# Swapping side chains in a minibinder against a YafO toxin

The target is a type II toxin-antitoxin system YafO family toxin from Pseudomonadaceae.

Target sequence: MKAIVRINPRTYDSFFAPVAKQYPGLIDKLIRDFKRYVDSDRNYQPSYFGRDCPYVEPPLAYSSRLMHLHLNLSPSGFPHSKPRNDRTSDTALVYVRGELDDYQYSLLAVFHPDAHHLARDSKMMNYLARIAKDFREEY

Starting binder: NVDFSEFEDFDDFFEDYEENPDEYEPDFEKYLEENGYPTGLDPDDLSDDDKGKYGDLYMQALRQYYEEKAQ

Predicted structure:
Amino acid sequence: MKAIVRINPRTYDSFFAPVAKQYPGLIDKLIRDFKRYVDSDRNYQPSYFGRDCPYVEPPLAYSSRLMHLHLNLSPSGFPHSKPRNDRTSDTALVYVRGELDDYQYSLLAVFHPDAHHLARDSKMMNYLARIAKDFREEY
Amino acid sequence: NVDFSEFEDFDDFFEDYEENPDEYEPDFEKYLEENGYPTGLDPDDLSDDDKGKYGDLYMQALRQYYEEKAQ
Repeated sequence: MKAIVRINPRTYDSFFAPVAKQYPGLIDKLIRDFKRYVDSDRNYQPSYFGRDCPYVEPPLAYSSRLMHLHLNLSPSGFPHSKPRNDRTSDTALVYVRGELDDYQYSLLAVFHPDAHHLARDSKMMNYLARIAKDFREEY
Repeated sequence: NVDFSEFEDFDDFFEDYEENPDEYEPDFEKYLEENGYPTGLDPDDLSDDDKGKYGDLYMQALRQYYEEKAQ
């Protein structure tokens, strides 16, 4: 029915707490907006939500279905004239959807800044991918 | 230090890879480079079809890596 969206407790301290200090209220807003986004089959898109696509490497990130959603944390968000697939940034929300319970979502990280550079760190990506795999085995 | 011959098949190896990726990743990255696989691709520069293509390619590379090590 409606999605259940939660910050993953294993990743909060490393991947959410720093950005929560920099942007007070962001994490609560992100949970509410992401839930509405997925509940609407992604038809509802806040102006700060951009391209939403899978990671393709390392192999475990691909097999565990890690996704990233570009975020524009500037006050204006992405320009309305920019097509959705062109809305990229150096900030990304990393998340995973449940395998059996496909209304369950785990938010794993906000990569900020330099999201593209962070995504090339295979050790960190494999760490997040293992957590995503564990989530998908549970849900 | 891993004895690949003790794995029954790729699926058995992959379960251990999933639990212990850091034990394999440096050697697998070397394998990718030595065998001419593209690395460091930006998924934001790939079409939806190419994302699936390259994701599948890296999974097949991992299978080939296992098969060569298990000989």

Every structure and binding outcome here is predicted by computation, and none has been measured.

## Variant 1

Problem: With the starting binder as the baseline, what does p.Asp45Glu/p.Gly55Met do?

Solution: Predicted affinity falls. The binder's loop residue Asp45 has no consistent target contact, while Gly55 in helix 3 grazes target Val56 and Tyr62. The variant cannot be placed reliably, perhaps because methionine needs room that glycine does not.

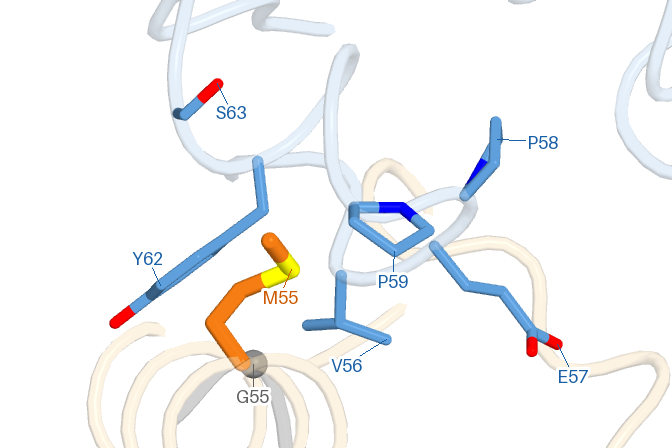
p.Gly55Met, overlaid on the baseline pose near target Val56 and Tyr62, with the old residue gray, the new orange and the target blue. Only one of the repeated predictions is pictured each time, with dashes for its possible hydrogen bonds; some don't hold up in repeat predictions, and the text doesn't count them.

## Variant 2

Problem: How does p.Tyr17Met/p.Asp44Met fare?

Solution: It ranks lower. Binder Tyr17 in helix 1 only brushes the target, but loop residue Asp44 hydrogen-bonds to target His68, His70 and His116. Methionine cannot reproduce that polar network, which may explain why no dependable binding mode emerges.

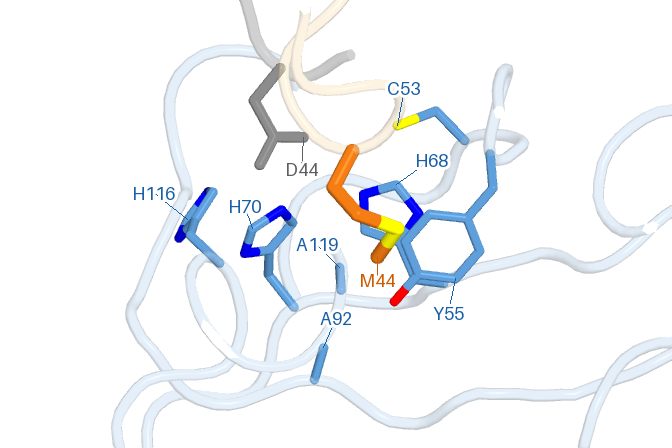
p.Asp44Met, overlaid on the baseline pose among target His68, His70 and His116.

## Variant 3

Problem: What follows from p.Asp42Ser/p.Leu46Val, both in the binder's loop?

Solution: Computed binding goes down. Binder Asp42 skims target His116, and binder Leu46 rests against target Val56. The shorter valine might not reach as far, but the variant's placement is too uncertain to tell.

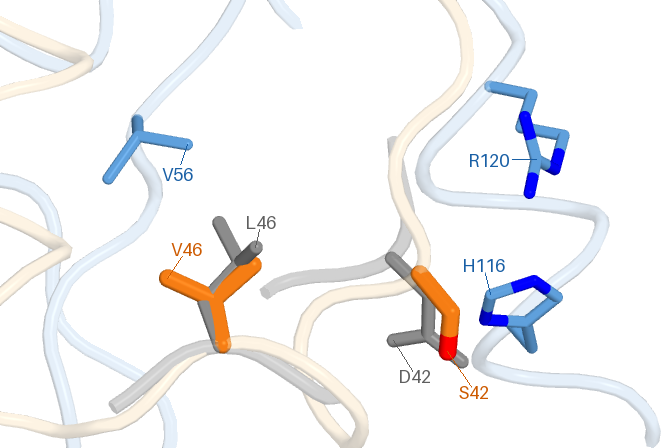
p.Asp42Ser/p.Leu46Val beside target Val56, His116 and Arg120.

## Variant 4

Problem: Where does p.Pro21Lys/p.Leu41Ile rank?

Solution: Lower than the baseline. Binder Pro21 in helix 2 lies against target Asn126, and loop residue Leu41 makes a backbone hydrogen bond with target Glu57. The variant finds no clear pose. Removing proline or adding a β-branched residue could each alter backbone shape.

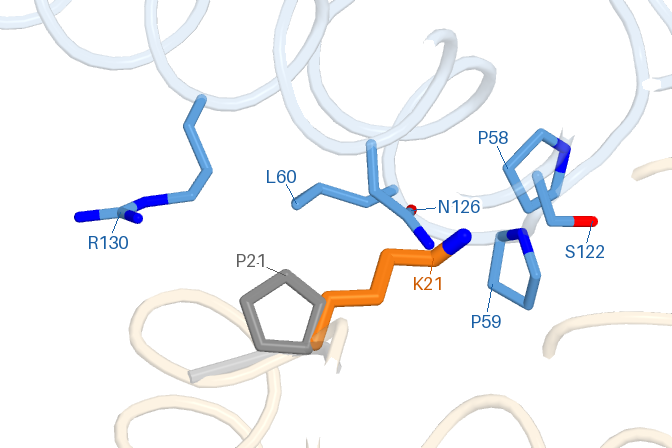
p.Pro21Lys, overlaid on the baseline pose near target Leu60, Asn126 and Arg130.

## Variant 5

Problem: What should we expect of p.Glu25Met/p.Lys53Tyr?

Solution: It is expected to be a stronger binder, and becomes the baseline. In binder helix 2, Glu25 contacts target Ser122 and hydrogen-bonds to target Asn126, whereas Met25 only grazes these and target Pro58. Binder position 53 in helix 3 has no lasting contact before or after. Shedding charge may help, but the contacts do not explain the gain.

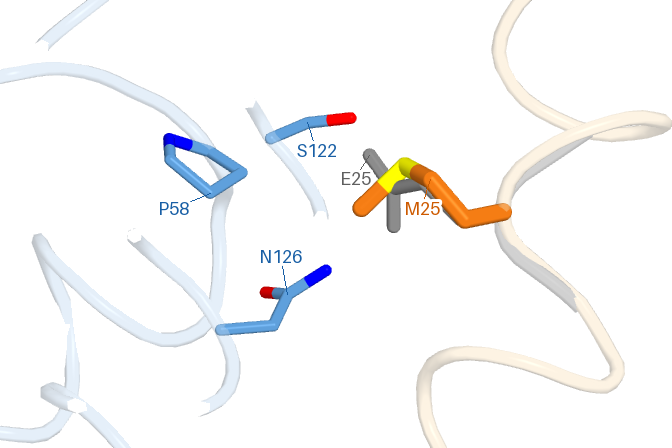
p.Glu25Met beside target Pro58, Ser122 and Asn126.

## Variant 6

Problem: Which way does p.Asp44Asn/p.Leu46Met move the prediction?

Solution: Predicted affinity falls sharply, and no trustworthy complex forms. Binder Asp44 hydrogen-bonds to target His70 and His116, while binder Leu46 lightly touches target Val56. Asparagine keeps aspartate's size without its charge, suggesting that the carboxylate matters, although the second swap may contribute.

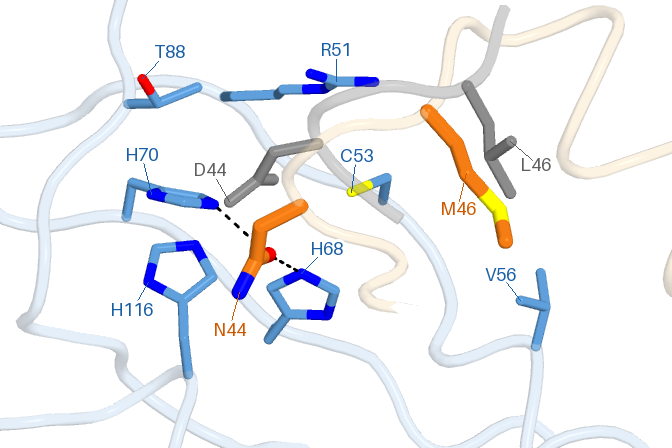
p.Asp44Asn/p.Leu46Met among target Arg51, Val56, His70 and His116.

## Variant 7

Problem: What happens with p.Pro43Met/p.Asp56Arg?

Solution: The design ranks far lower. Pro43 in the binder's loop sits against target His68, and Asp56 in helix 3 hydrogen-bonds to target Tyr62. A looser loop or a long cation replacing a short acceptor could explain why the variant lacks a settled position.

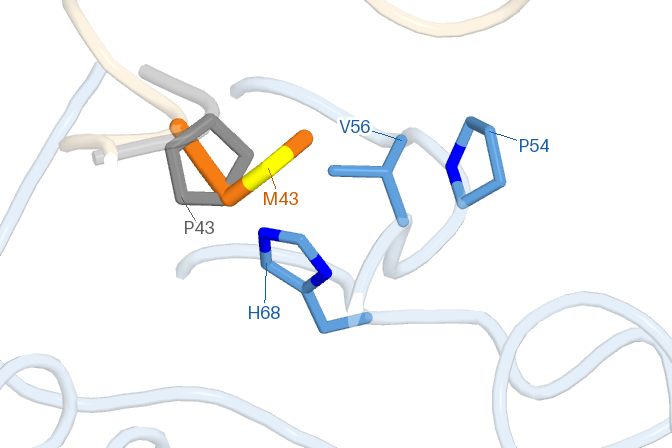
p.Pro43Met near target Pro54, Val56 and His68.

## Variant 8

Problem: How does p.Gly40Asp/p.Met59Arg compare with the baseline?

Solution: It is expected to be a much weaker binder, with no reliable pose. Binder Gly40 makes a backbone hydrogen bond with target Glu57, while Met59 in helix 3 nestles against target Pro59, Tyr62 and Ser63. An acid beside the glutamate and a charge on that largely nonpolar patch are both plausible liabilities.

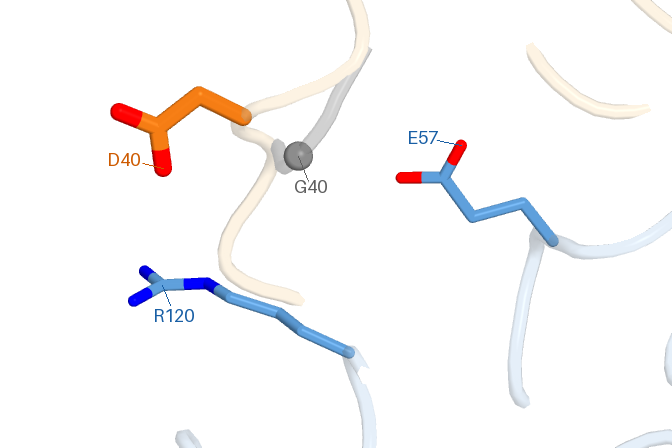
p.Gly40Asp, overlaid on the baseline pose near target Glu57 and Arg120.

## Variant 9

Problem: What comes of p.Glu18Lys/p.Asp22Asn?

Solution: Computed binding goes up markedly, and both swaps join the baseline. In binder helix 1, Lys18 still leans on target Leu60 and Lys133 but gives up glutamate's salt bridge to the latter. In helix 2, Asp22 merely rests on target Lys123, whereas Asn22 adds hydrogen bonds to that residue's backbone and to target Asn126. The amide's ability to donate hydrogen bonds probably helps, though this pair cannot apportion the credit.

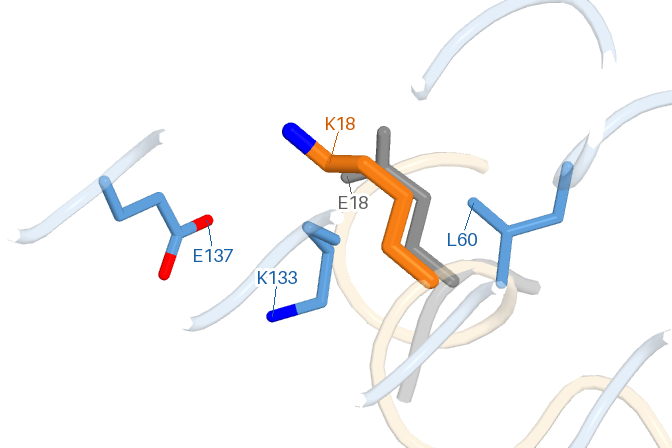
p.Glu18Lys beside target Leu60, Lys133 and Glu137.

## Variant 10

Problem: Does p.Lys18Thr/p.Phe28Tyr raise or lower predicted affinity?

Solution: Predicted affinity falls steeply. Binder Thr18 still meets target Leu60 and Lys133, and Tyr28 in helix 2 keeps phenylalanine's contact with target Pro59. Such similar contacts leave the drop unexplained. Losing a positive charge near target Glu137 or burying a hydroxyl might be responsible.

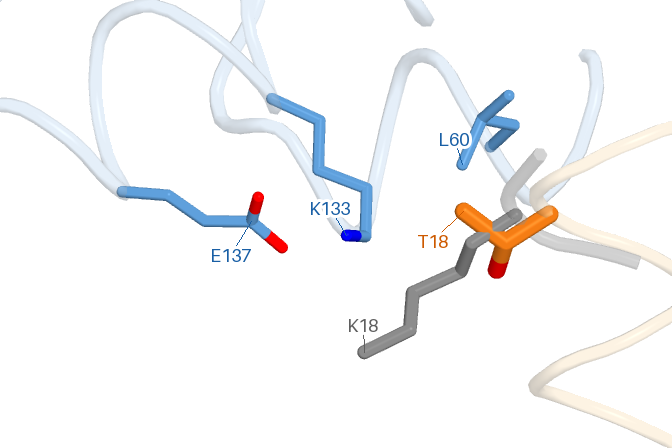
p.Lys18Thr beside target Leu60, Lys133 and Glu137.

## Variant 11

Problem: What is the effect of p.Pro21His/p.Leu41Arg?

Solution: This variant ranks much lower and cannot be positioned with confidence. In the baseline, binder Pro21 fits against target Leu60 and Asn126, and binder Leu41 keeps its backbone bond with target Glu57. As in variant 4, these positions change together, so either could be the sensitive one.

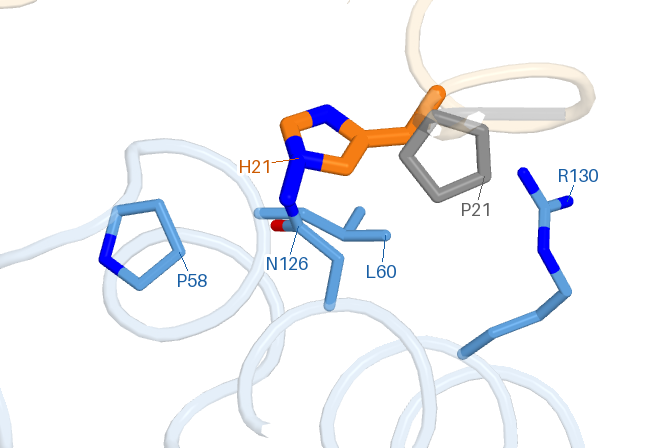
p.Pro21His among target Pro58, Leu60, Asn126 and Arg130.

## Variant 12

Problem: How does the design respond to p.Asp44His/p.Gly55Gln?

Solution: Computed binding goes down a long way, leaving the pose unresolved. Binder Asp44 here forms a salt bridge with target Arg51 alongside its histidine hydrogen bonds. Histidine lacks the charge for that bridge, and glutamine at binder position 55 may crowd target Val56 and Tyr62.

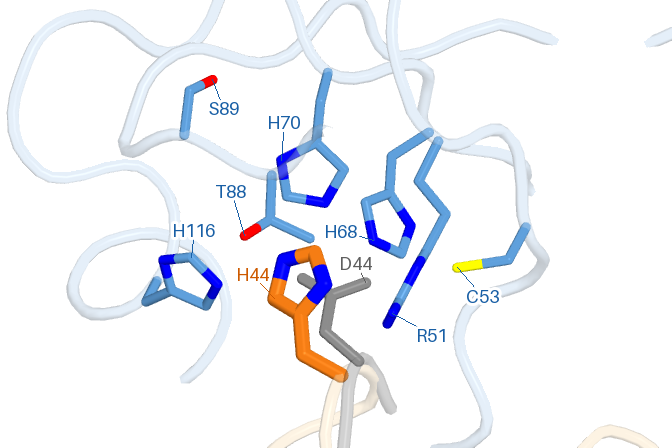
p.Asp44His, overlaid on the baseline pose among target Arg51, His68, His70 and His116.

## Variant 13

Problem: Where does p.Lys51Leu/p.Gln64Asn, in binder helix 3, leave us?

Solution: Predicted affinity rises, giving a new baseline. Binder Lys51 lies across target Cys53, Pro54 and Val56, and Leu51 retains the cysteine and valine contacts. Leucine plausibly suits this nonpolar patch while removing a positive charge near target Arg51. Binder position 64 makes no steady contact either way, though its swap is not tested alone.

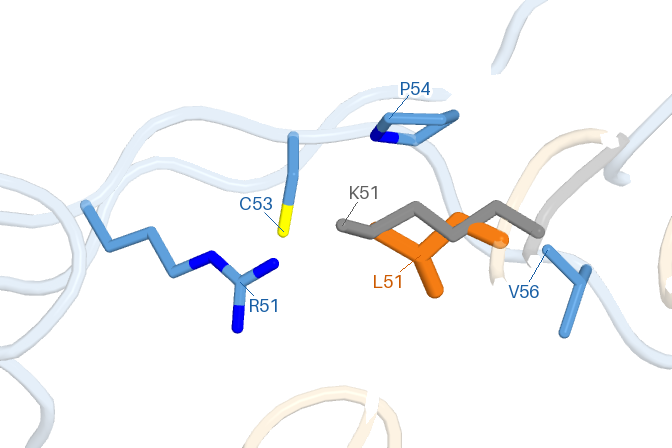
p.Lys51Leu beside target Arg51, Cys53, Pro54 and Val56.

## Variant 14

Problem: What do the aromatic swaps p.Pro43Phe/p.Asp56Phe bring?

Solution: A much weaker binder is expected, with no convincing placement. Binder Pro43 contacts target His68 and makes a backbone hydrogen bond with target Arg51, while binder Asp56 bonds to target Tyr62. The bulky rings may distort the loop or fail to fit.

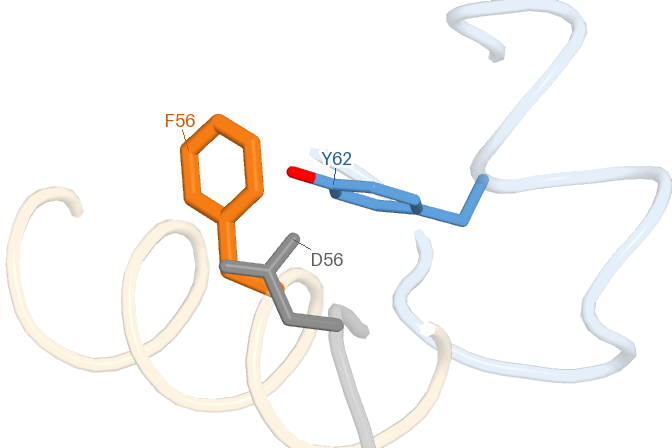
p.Asp56Phe beside target Tyr62.

## Variant 15

Problem: How does p.Asn22Asp/p.Asp56Pro rank?

Solution: Far lower. Back at aspartate, binder position 22 loses its hydrogen bonds to target Lys123 and Asn126 and scarcely reaches them. Binder Pro56 touches target Tyr62 without the former hydrogen bond. This fits a role for the amide, but proline may also disrupt helix 3.

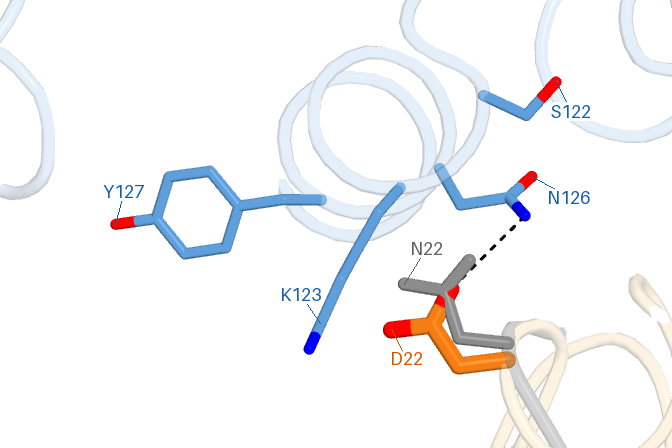
p.Asn22Asp near target Ser122, Lys123, Asn126 and Tyr127.

## Variant 16

Problem: What results from p.Asn22Tyr/p.Thr39Tyr?

Solution: Computed binding goes down. Binder Tyr22 hydrogen-bonds to the backbone of target Lys123 and Tyr127 but loses asparagine's bond to target Asn126. In the loop, binder Tyr39 presses on target Glu57, which threonine only brushes. The added contacts may not repay the lost bond, or binder Met25's lost contact with target Ser122.

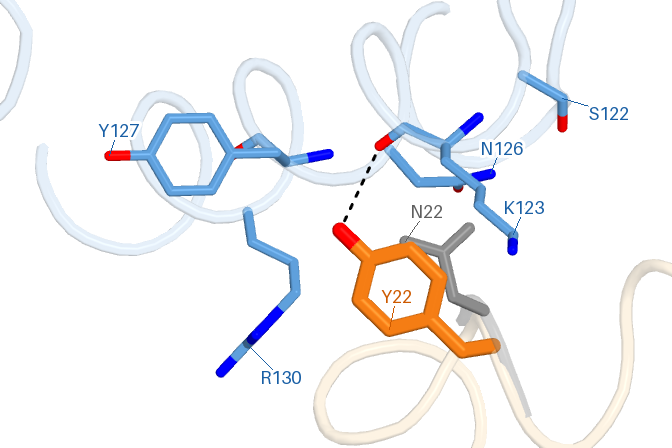
p.Asn22Tyr near target Lys123, Asn126 and Tyr127.

## Variant 17

Problem: What does p.Glu19Trp/p.Asp48Trp do?

Solution: Predicted affinity falls. Glu19 in binder helix 1 forms salt bridges with target Arg130 and Lys133, and Asp48 in helix 3 pairs with target Arg51. Binder Trp19 instead lies on target Arg130, and binder Trp48 on target Cys53 and Pro54. Packing seems a poor substitute for charge pairing here.

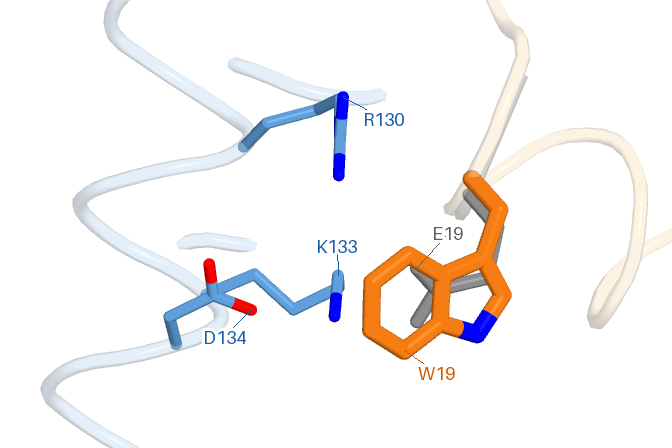
p.Glu19Trp beside target Arg130, Lys133 and Asp134.

## What this target wants

The best design is variant 13, which ranks far higher than the start and carries p.Glu18Lys/p.Asp22Asn/p.Glu25Met/p.Lys51Leu/p.Lys53Tyr/p.Gln64Asn.

Final sequence: NVDFSEFEDFDDFFEDYKENPNEYMPDFEKYLEENGYPTGLDPDDLSDDDLGYYGDLYMQALRNYYEEKAQ

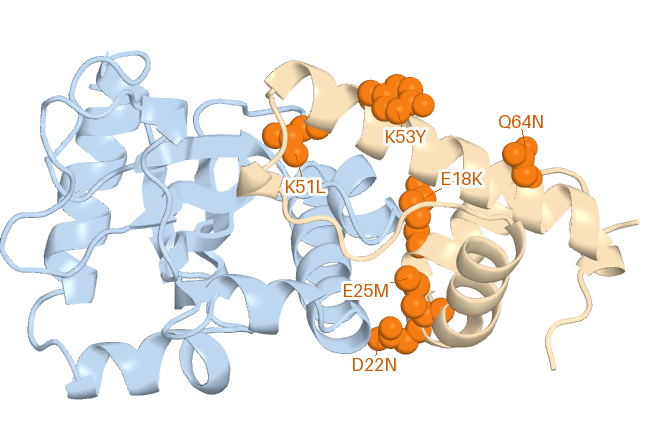
The final complex, with the target pale blue, the binder pale orange and side chains that differ from the start as orange spheres.

The predictions favor keeping the binder's loop intact: Gly40 and Leu41 for backbone bonds with target Glu57, Pro43 against target His68, and a short acid, Asp44, facing target His70 and His116. They favor nonpolar side chains on the target's nonpolar patches, with binder Leu51 on target Cys53 and Val56, binder Phe28 and Met59 on target Pro59, and binder Pro21 on target Leu60.

Among polar contacts, the preferred design places an amide, Asn22, against target Lys123 and Asn126. It keeps binder Glu19 and Asp48 opposite basic residues, binder Lys18 near target Glu137, and binder Asp56 bonded to target Tyr62.

Because the swaps come in pairs, each single-position preference remains an inference. With that limit, the predictions argue against replacing binder Asp44 or the interface prolines, enlarging binder Gly40 or Gly55, putting charge on nonpolar patches, and trading salt bridges for aromatic bulk.